Antibody Fv mutations against a UPF0033 domain-containing protein

The target is a UPF0033 domain-containing protein from Pyrodictium delaneyi: MAQQGEVVDLRGKICPEPYVRAMKLLEQAPKGSVLRIVMDSWRRVIMLVSAVKALGMKVDVAKHDEKSFLITIEKSVEEKKEKS

Starting Fv (each chain numbered sequentially; H: marks heavy, L: light, and target residues have no prefix): VH: QVQLTESGPGLVAPSQSLSITCTVSGFSLTDDHLHWVRQPPGKGLEWLVVIFDEGVTLYNSALKSRLSISKDNSKSQVFLKMNSLQTDDTAMYYCAREDTMEYWGQGTTLTVSS VL: DIELTQSPATLSVTPGDSVSLSCRASQSINRFLHWYQQKSHESPRLLIKYGNRLESGIPSRFSGSGSGTDFTLSINSVETEDFGMYFCQQNKRLKGTFGGGTKLEIK

Predicted complex (target, then binder):
């Protein structure tokens, strides 16, 4: 069971690309859990938020520090459809 | 030198639609985000919307159904559109740059009146 | 959405007095609280960012404190140029919101 509330830090140059990592983490997260991700690239934050919204999941973006963002995603138990 | 300048029609009749423009210089709209904030006469500041460099938008929930925002990066302009105007939409409208809103335009007055 | 409640609504003082203005958030915003001054017929001016960081060019008589939900703007020895409106604003959530403001006026 993935721990709820734990923050996954995807700042800096990491492999695979932070957006790809975040999407994989979301796929693997238990339904009904909360995923918290830190990113420092606004472009990647926007990509993630757009993808999560397209999946019909709740997403929140907040400042983590002056140069980074905390993205909180609720993986809904009823979000099983892929919408385009 | 960062500069923001708002422009709009000044006076609009109730129930009509409005477009006001923020023209920016000294930075690129592809690199930064921009907020709209309004202030009714004698009242406080009300945050309306932010548009991010890649076009993602976040709206004030109470006004979301009447607002839309767009931009033209090549003209360095951001457009705020508001539908179904009422007299209580009368306000000074400001655009502001960055998370801490260090740079503000001078504002443009919108009066909604018959 | 996060609500910011400023108090008092109006604060009447004599130049030379020291004052404190309050801003309270409906949920924790850590230190993502910023203070603005607005004089008549002017755009807002950033005074303090992140709770306690004085913006460049702002007189040292201004200071900020607090974190979480309770924040204070302090002005030591108010000067005549300080009269006007003061707003707090949060950007912990990217849907930024402002408090209702405090009017600082001459007694």
């Amino acid at each position: 069971m993935a721990q709820q509330g734990e923050v996954v830090d995807l700042r800096g140059k990491i492999c695979p690309e932070p957006y790809v990592r975040a999407m994989k983490l979301l796929e693997q997260a238990p339904k009904g859990s909360v995923l918290r991700i830190v990113m420092d690239s606004w472009r990647r934050v926007i990509m993630l938020v757009s993808a999560v919204k397209a999946l019909g999941m709740k997403v929140d973006v907040a400042k983590h520090d002056e140069k980074s963002f905390l993205i909180t995603i609720e993986k809904s138990v009823e979000e099983k459809k892929e919408k385009s | 030198q960062v500069q923001l300048t708002e422009s709009g029609p000044g006076l609009v009749a109730p129930s009509q639609s409005l477009s006001i423009t923020c023209t920016v210089s000294g930075f690129s709209l592809t690199d930064d985000h921009l907020h709209w904030v309004r202030q009714p006469p004698g009242k406080g500041l009300e945050w309306l919307v932010v548009i991010f460099d890649e076009g993602v938008t976040l709206y004030n929930s109470a006004l979301k159904s009447r607002l839309s925002i767009s931009k033209d990066n090549s003209k360095s302009q951001v457009f705020l559109k508001m539908n179904s105007l009422q007299t209580d939409d009368t306000a000074m409208y400001y655009c502001a740059r960055e998370d801490t809103m260090e740079y503000w335009g001078q504002g443009t007055t919108l009066t909604v009146s018959s | 959405d996060i609500e910011l409640t400023q108090s008092p609504a109006t604060l009447s003082v004599t130049p030379g007095d020291s004052v404190s203005l309050s801003c309270r958030a409906s949920q924790s915003i850590n230190r993502f609280l910023h203070w603005y001054q607005q004089k008549s017929h002017e755009s807002p001016r950033l005074l303090i960012k992140y709770g306690n960081r004085l913006e460049s060019g702002i007189p040292s008589r201004f200071s900020g404190s607090g974190s979480g939900t309770d924040f204070t703007l302090s002005i030591n020895s108010v000067e005549t140029e300080d009269f006007g409106m003061y707003f707090c604003q949060q950007n912990k959530r990217l849907k930024g919101t402002f408090g209702g403001g405090t009017k600082l006026e001459i007694k």

Every structure and effect described here comes from computational prediction, with no confirmation by experiment.

1. L:Y50L with L:R93H is predicted to be harmful relative to the starting baseline. In that design, L:Y50 in CDR-L2 rests against E66, and L:R93 in CDR-L3 forms a salt bridge with D60. The variant cannot be placed reliably, so the loss of an aromatic ring and a positive charge beside these acidic residues is only a plausible cause.

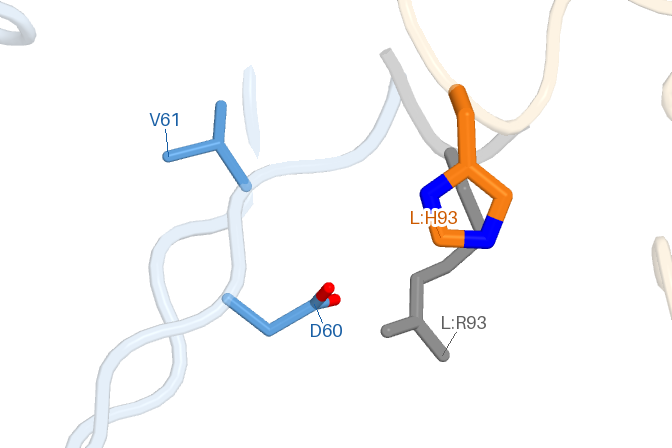
L:R93H beside target D60 and V61, with the old side chain gray, the new one orange and the target blue. Each close-up shows one of several predicted models, with close polar atoms joined by dashes; the description keeps to bonds found in a majority of the models.

2. With L:R53H and L:K92I, computed binding goes down. In the baseline, L:R53 pairs with E66, while L:K92 lies against A62 and hydrogen-bonds to the K63 backbone. No dependable pose emerges, but a mostly neutral histidine is likely a poorer partner for glutamate, and the isoleucine side chain cannot hydrogen-bond.

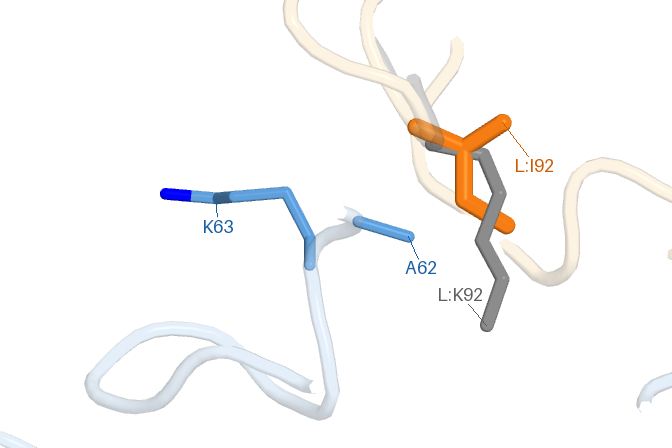
L:K92I beside target A62 and K63.

3. L:K92Y and L:R93K are predicted to be helpful together, and this variant becomes the baseline. L:Y92 keeps the A62 contact and the backbone-to-backbone hydrogen bond with K63. L:K93 retains the D60 salt bridge and adds packing against D60 and A62. Nearby, L:L94 reaches K63 and F69, though H:F52 loses I46. CDR-L3 seems to fit the target strand more closely.

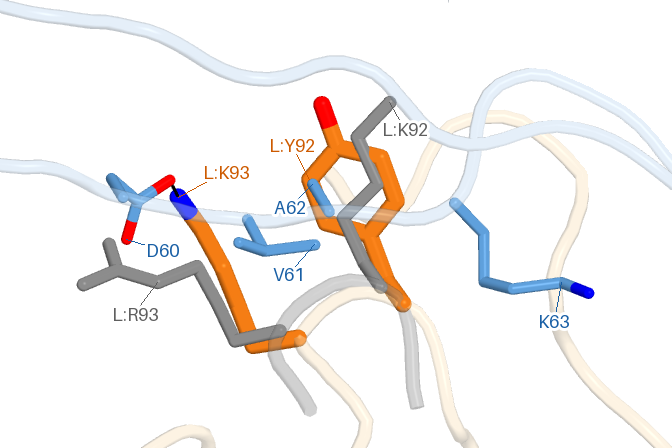
L:K92Y and L:R93K along target D60 to K63.

4. L:R31Y plus L:K95P sends computed binding up, and both mutations are kept. In CDR-L1, L:Y31 grazes H64 and D65 where the arginine grazed E66. Neither L:K95 nor L:P95 holds a target contact. Elsewhere, H:V56 gains R43 and H:L58 gains W42, while L:L94 loses V61, K63 and F69. The contacts give no clear explanation, although proline may stiffen CDR-L3.

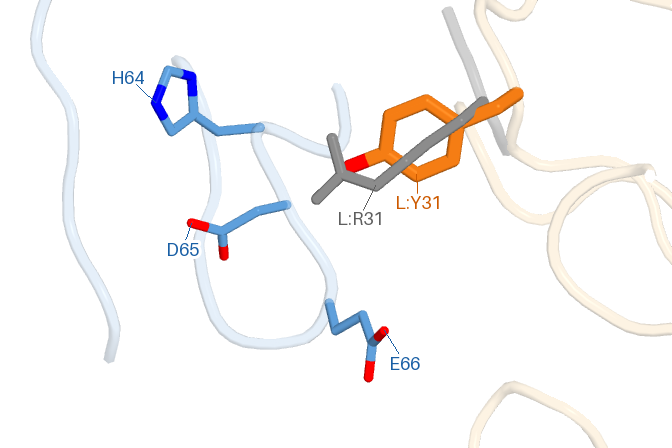
L:R31Y near target H64, D65 and E66.

5. H:F52Y with L:F32Y is predicted to be very harmful. In the baseline, H:F52 in CDR-H2 sits against W42, and L:F32 in CDR-L1 against K63 and D65. Each mutation adds just a hydroxyl, which may be costly to fit or bury, but the variant's pose is too uncertain to tell.

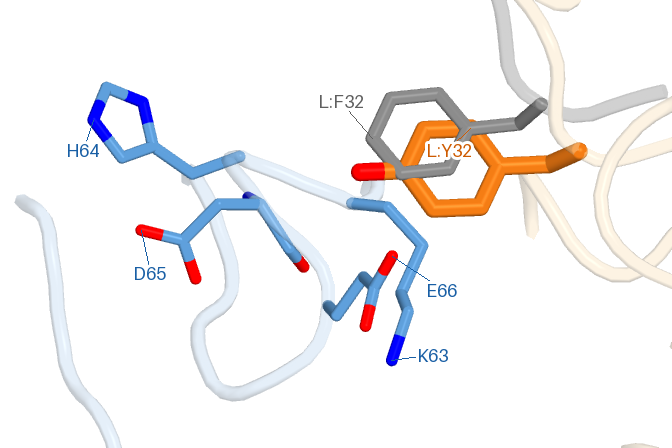
L:F32Y beside target K63 to E66.

6. The pair L:F32M and L:Y92F brings computed binding down. L:M32 still meets K63 and D65, and L:F92 keeps both A62 and the K63 backbone bond. These unchanged contacts do not account for the drop, which may reflect the missing ring of L:F32 or the missing hydroxyl of L:Y92.

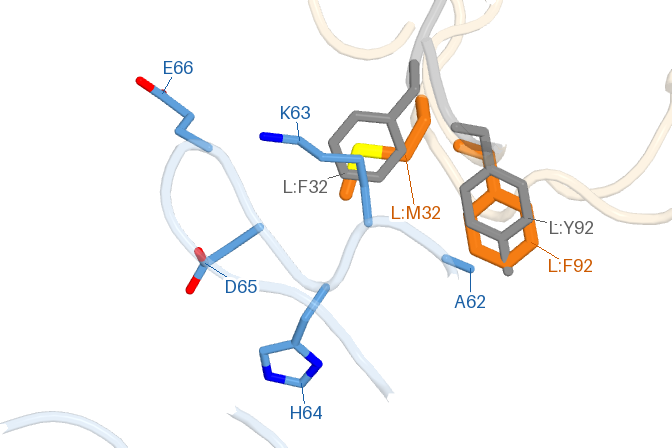
L:F32M and L:Y92F along target A62 to E66.

7. With L:Y50T and L:R53F, computed binding goes down sharply. The tyrosine's packing and the arginine's salt bridge, both with E66, disappear, and neither replacement finds a lasting contact. This acidic loop residue appears to be an important hold for CDR-L2, though the two losses cannot be weighed separately.

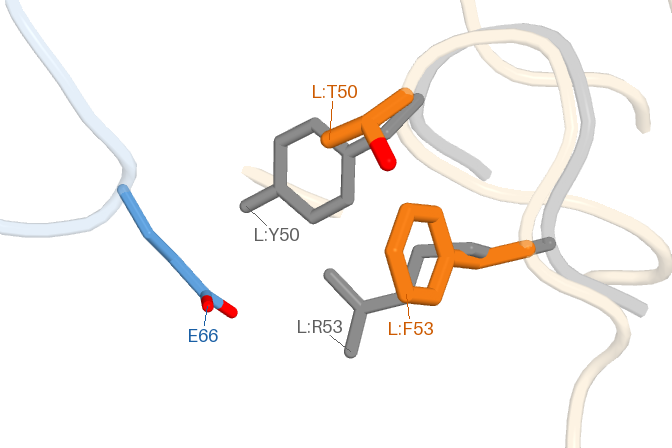
L:Y50T and L:R53F near target E66.

8. Combining H:L58W with L:Y92S is predicted to be strongly harmful. H:W58 touches W42 and I46, as the leucine does. L:S92 preserves the backbone bond to K63 but no longer covers A62. Serine may be too small there, or tryptophan may sit awkwardly against the target helix.

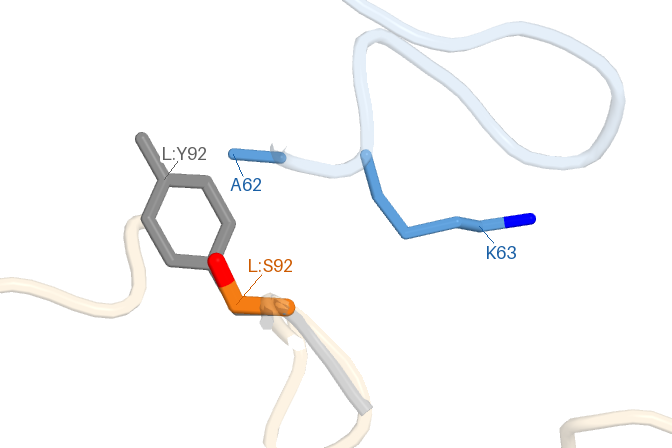
L:Y92S beside target A62 and K63.

9. H:F52I and H:E54I take computed binding far down. H:I52 spreads from W42 onto R43 and I46, while H:I54 meets M47 and gives up the glutamate's hydrogen bonds to the W42 and R43 backbone. The Fv shifts: H:H33 reaches W42 and H:D53 forms a salt bridge with R43, but H:V56 loses R43 and H:L58 loses W42. The new contacts apparently do not make up for the original fit.

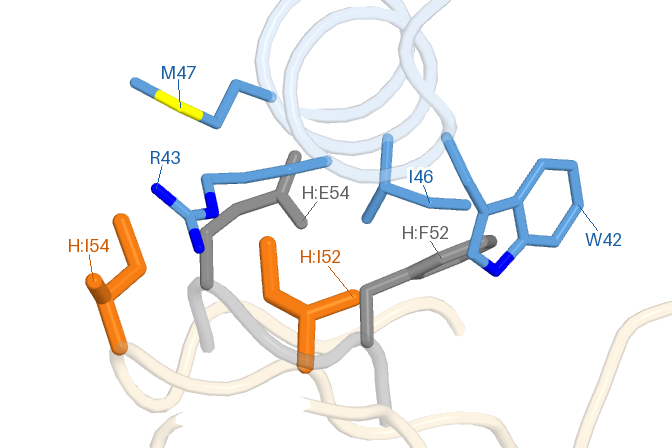
H:E54I and H:F52I with target W42, R43, I46 and M47, the old binder laid onto the new pose.

10. The CDR-H2 mutations H:E54G and H:V56R are predicted to be very harmful. The baseline's H:E54 hydrogen-bonds to the helix backbone, and H:V56 leans on R43 and I46. Without a trustworthy pose the reasons are tentative: glycine may loosen the loop, and arginine would bring positive charge close to R43.

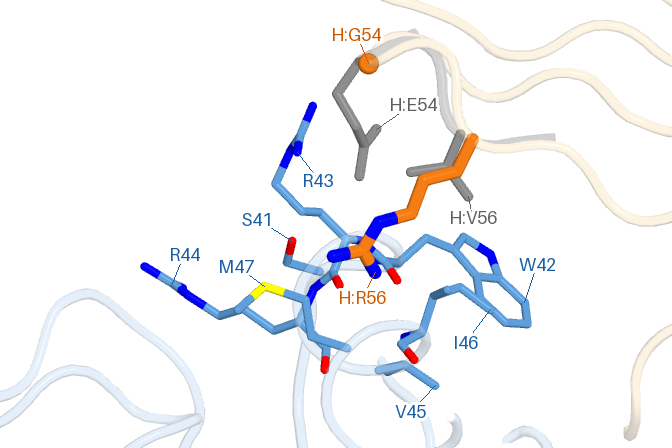
H:V56R and H:E54G with target S41 to M47, the variant laid onto the baseline pose.

11. For H:L58I with L:Y31F, computed binding goes down. Leucine lies against W42 and I46, whereas H:I58 only brushes I46. L:F31 lacks the tyrosine's faint contacts with H64 and D65. Either the altered branching or the lost hydroxyl could matter.

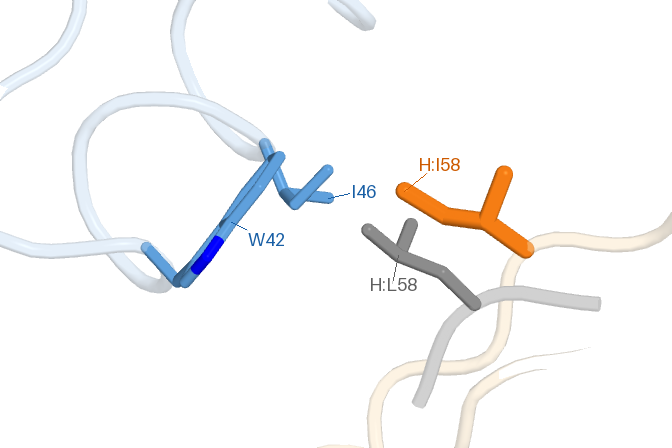
H:L58I beside target W42 and I46.

12. H:F52L with L:F32L drives computed binding down steeply. The rings that meet W42 on the helix and K63 and D65 on the strand are both gone, and the complex has no well-defined arrangement. Leucine is also hydrophobic, which suggests that size or a flat aromatic face matters at one or both sites.

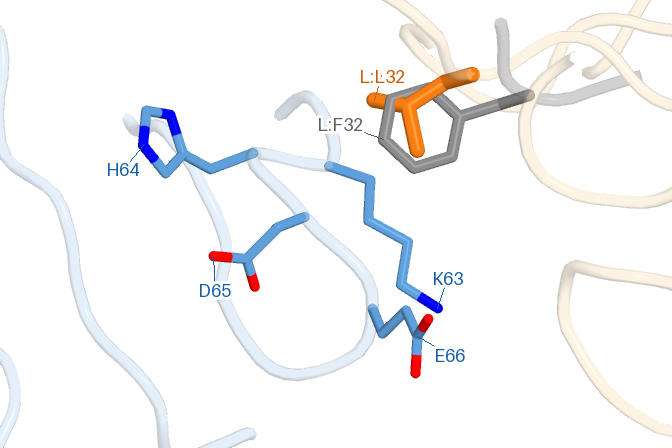
L:F32L beside target K63 to E66.

13. A variant carrying L:F32H and L:N91Y has computed binding far down from the baseline. L:H32 keeps K63 and D65, and L:Y91 in CDR-L3 only skims K63, like the asparagine. L:K93 gains packing with D60, while H:V56 loses R43. These small differences explain little; a more polar ring or crowding by the new tyrosine may be responsible.

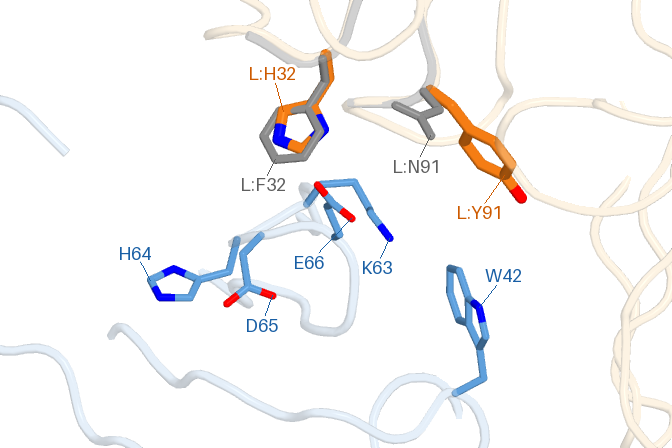
L:F32H and L:N91Y with target W42 and K63 to E66.

14. H:E54F with L:N30R is predicted to be helpful, and both join the baseline. H:F54 trades hydrogen bonds to the helix backbone for packing across W42, R43 and I46. L:R30 hydrogen-bonds to the K63 and H64 backbone, where the shorter asparagine has no stable contact. H:F52 regains I46, L:Y92 adds packing with K63, and H:D99 in CDR-H3 swaps its K63 salt bridge for a hydrogen bond to W42. Meanwhile, H:V56 leaves R43 and H:L58 leaves W42. Nonpolar cover on the helix and a longer reach to the strand may both contribute.

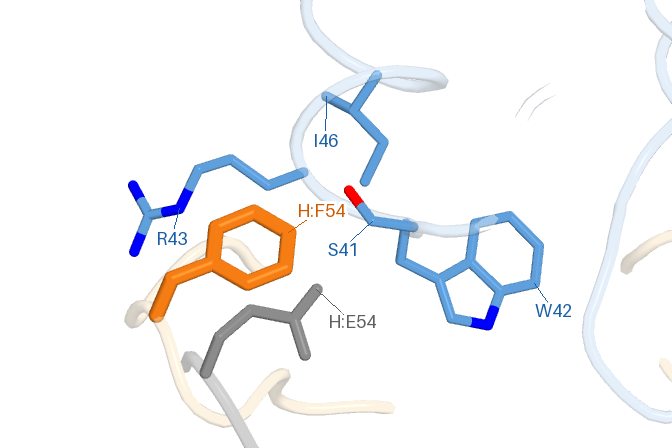
H:E54F beside target S41, W42, R43 and I46.

15. With H:F54E and L:R30K, computed binding goes down a long way. The restored glutamate makes only glancing contact with W42 and R43, and L:K30 bonds to the backbone of H64 but not K63. H:D99 returns from W42 to its K63 salt bridge. The phenyl ring, arginine's broader hydrogen-bonding group, or both seem to be missed.

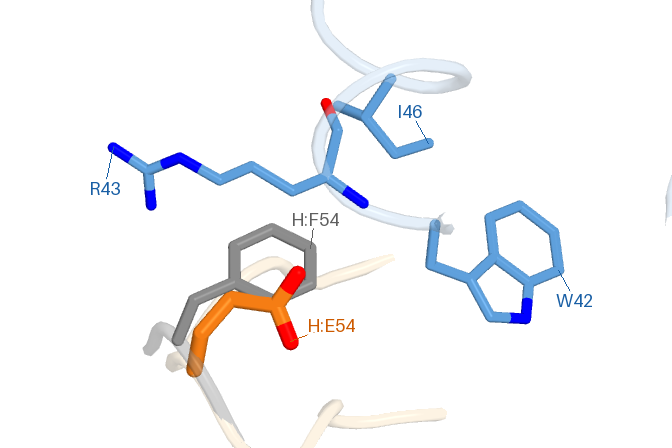
H:F54E beside target W42, R43 and I46.

16. L:F32Y together with L:Y92F is predicted to be highly harmful. Both positions keep their contacts, and L:Y32 even adds a hydrogen bond to the D65 backbone, so the contacts leave the result unexplained. Each mutation also appears in an earlier unfavorable pair, but neither is tested alone.

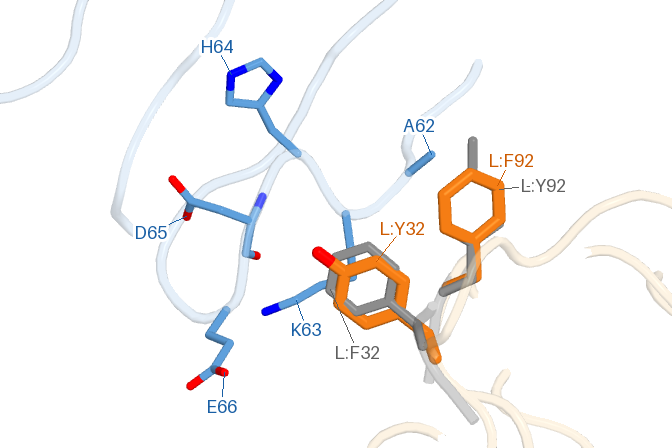
L:F32Y and L:Y92F along target A62 to E66.

17. H:V56A and H:L58I are predicted to be harmless, with computed binding about level, and the baseline stays. H:A56 brushes I46 as valine does, and H:I58 just reaches I46 where leucine now has no persistent contact. Compared with the setting of variant 11, these positions seem peripheral, perhaps because H:F54 now covers the helix.

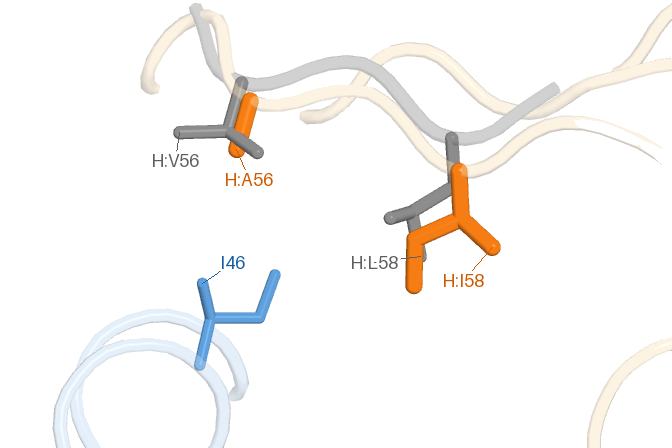
H:V56A and H:L58I near target I46.

The best design is variant 14, which carries H:E54F, L:N30R, L:R31Y, L:K92Y, L:R93K and L:K95P. Its interface is confidently modelled, and its computed binding is far above that of the starting Fv.

Final sequence: VH: QVQLTESGPGLVAPSQSLSITCTVSGFSLTDDHLHWVRQPPGKGLEWLVVIFDFGVTLYNSALKSRLSISKDNSKSQVFLKMNSLQTDDTAMYYCAREDTMEYWGQGTTLTVSS VL: DIELTQSPATLSVTPGDSVSLSCRASQSIRYFLHWYQQKSHESPRLLIKYGNRLESGIPSRFSGSGSGTDFTLSINSVETEDFGMYFCQQNYKLPGTFGGGTKLEIK

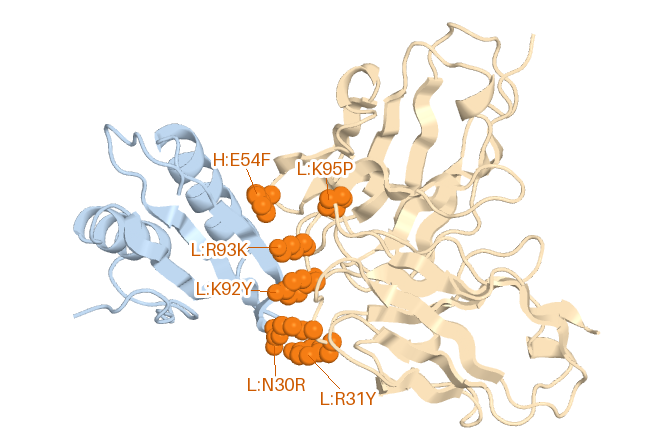
The final complex, with the target pale blue, the binder pale orange and the side chains that differ from the start as orange spheres.

The predictions favor a binder that holds the helix, the strand and the adjoining loop together, although paired mutations leave each residue's share uncertain. On the helix, they favor phenyl rings at H:F52 and H:F54 over W42 and I46, with H:F54 also covering R43, and H:D99 and L:L94 meeting W42. Along the strand, they favor a long hydrogen-bond donor at L:R30, a plain aromatic ring at L:F32, tyrosine at L:Y92 with its backbone paired to K63, and a positive L:K93 opposite D60. At E66, they favor aromatic L:Y50 beside positive L:R53.

The changes to avoid, by these predictions, are removing the positive partners of D60 and E66, replacing interface rings with smaller or aliphatic side chains, and treating phenylalanine and tyrosine as interchangeable. In the final design, H:V56 and H:L58 appear to tolerate modest nonpolar changes.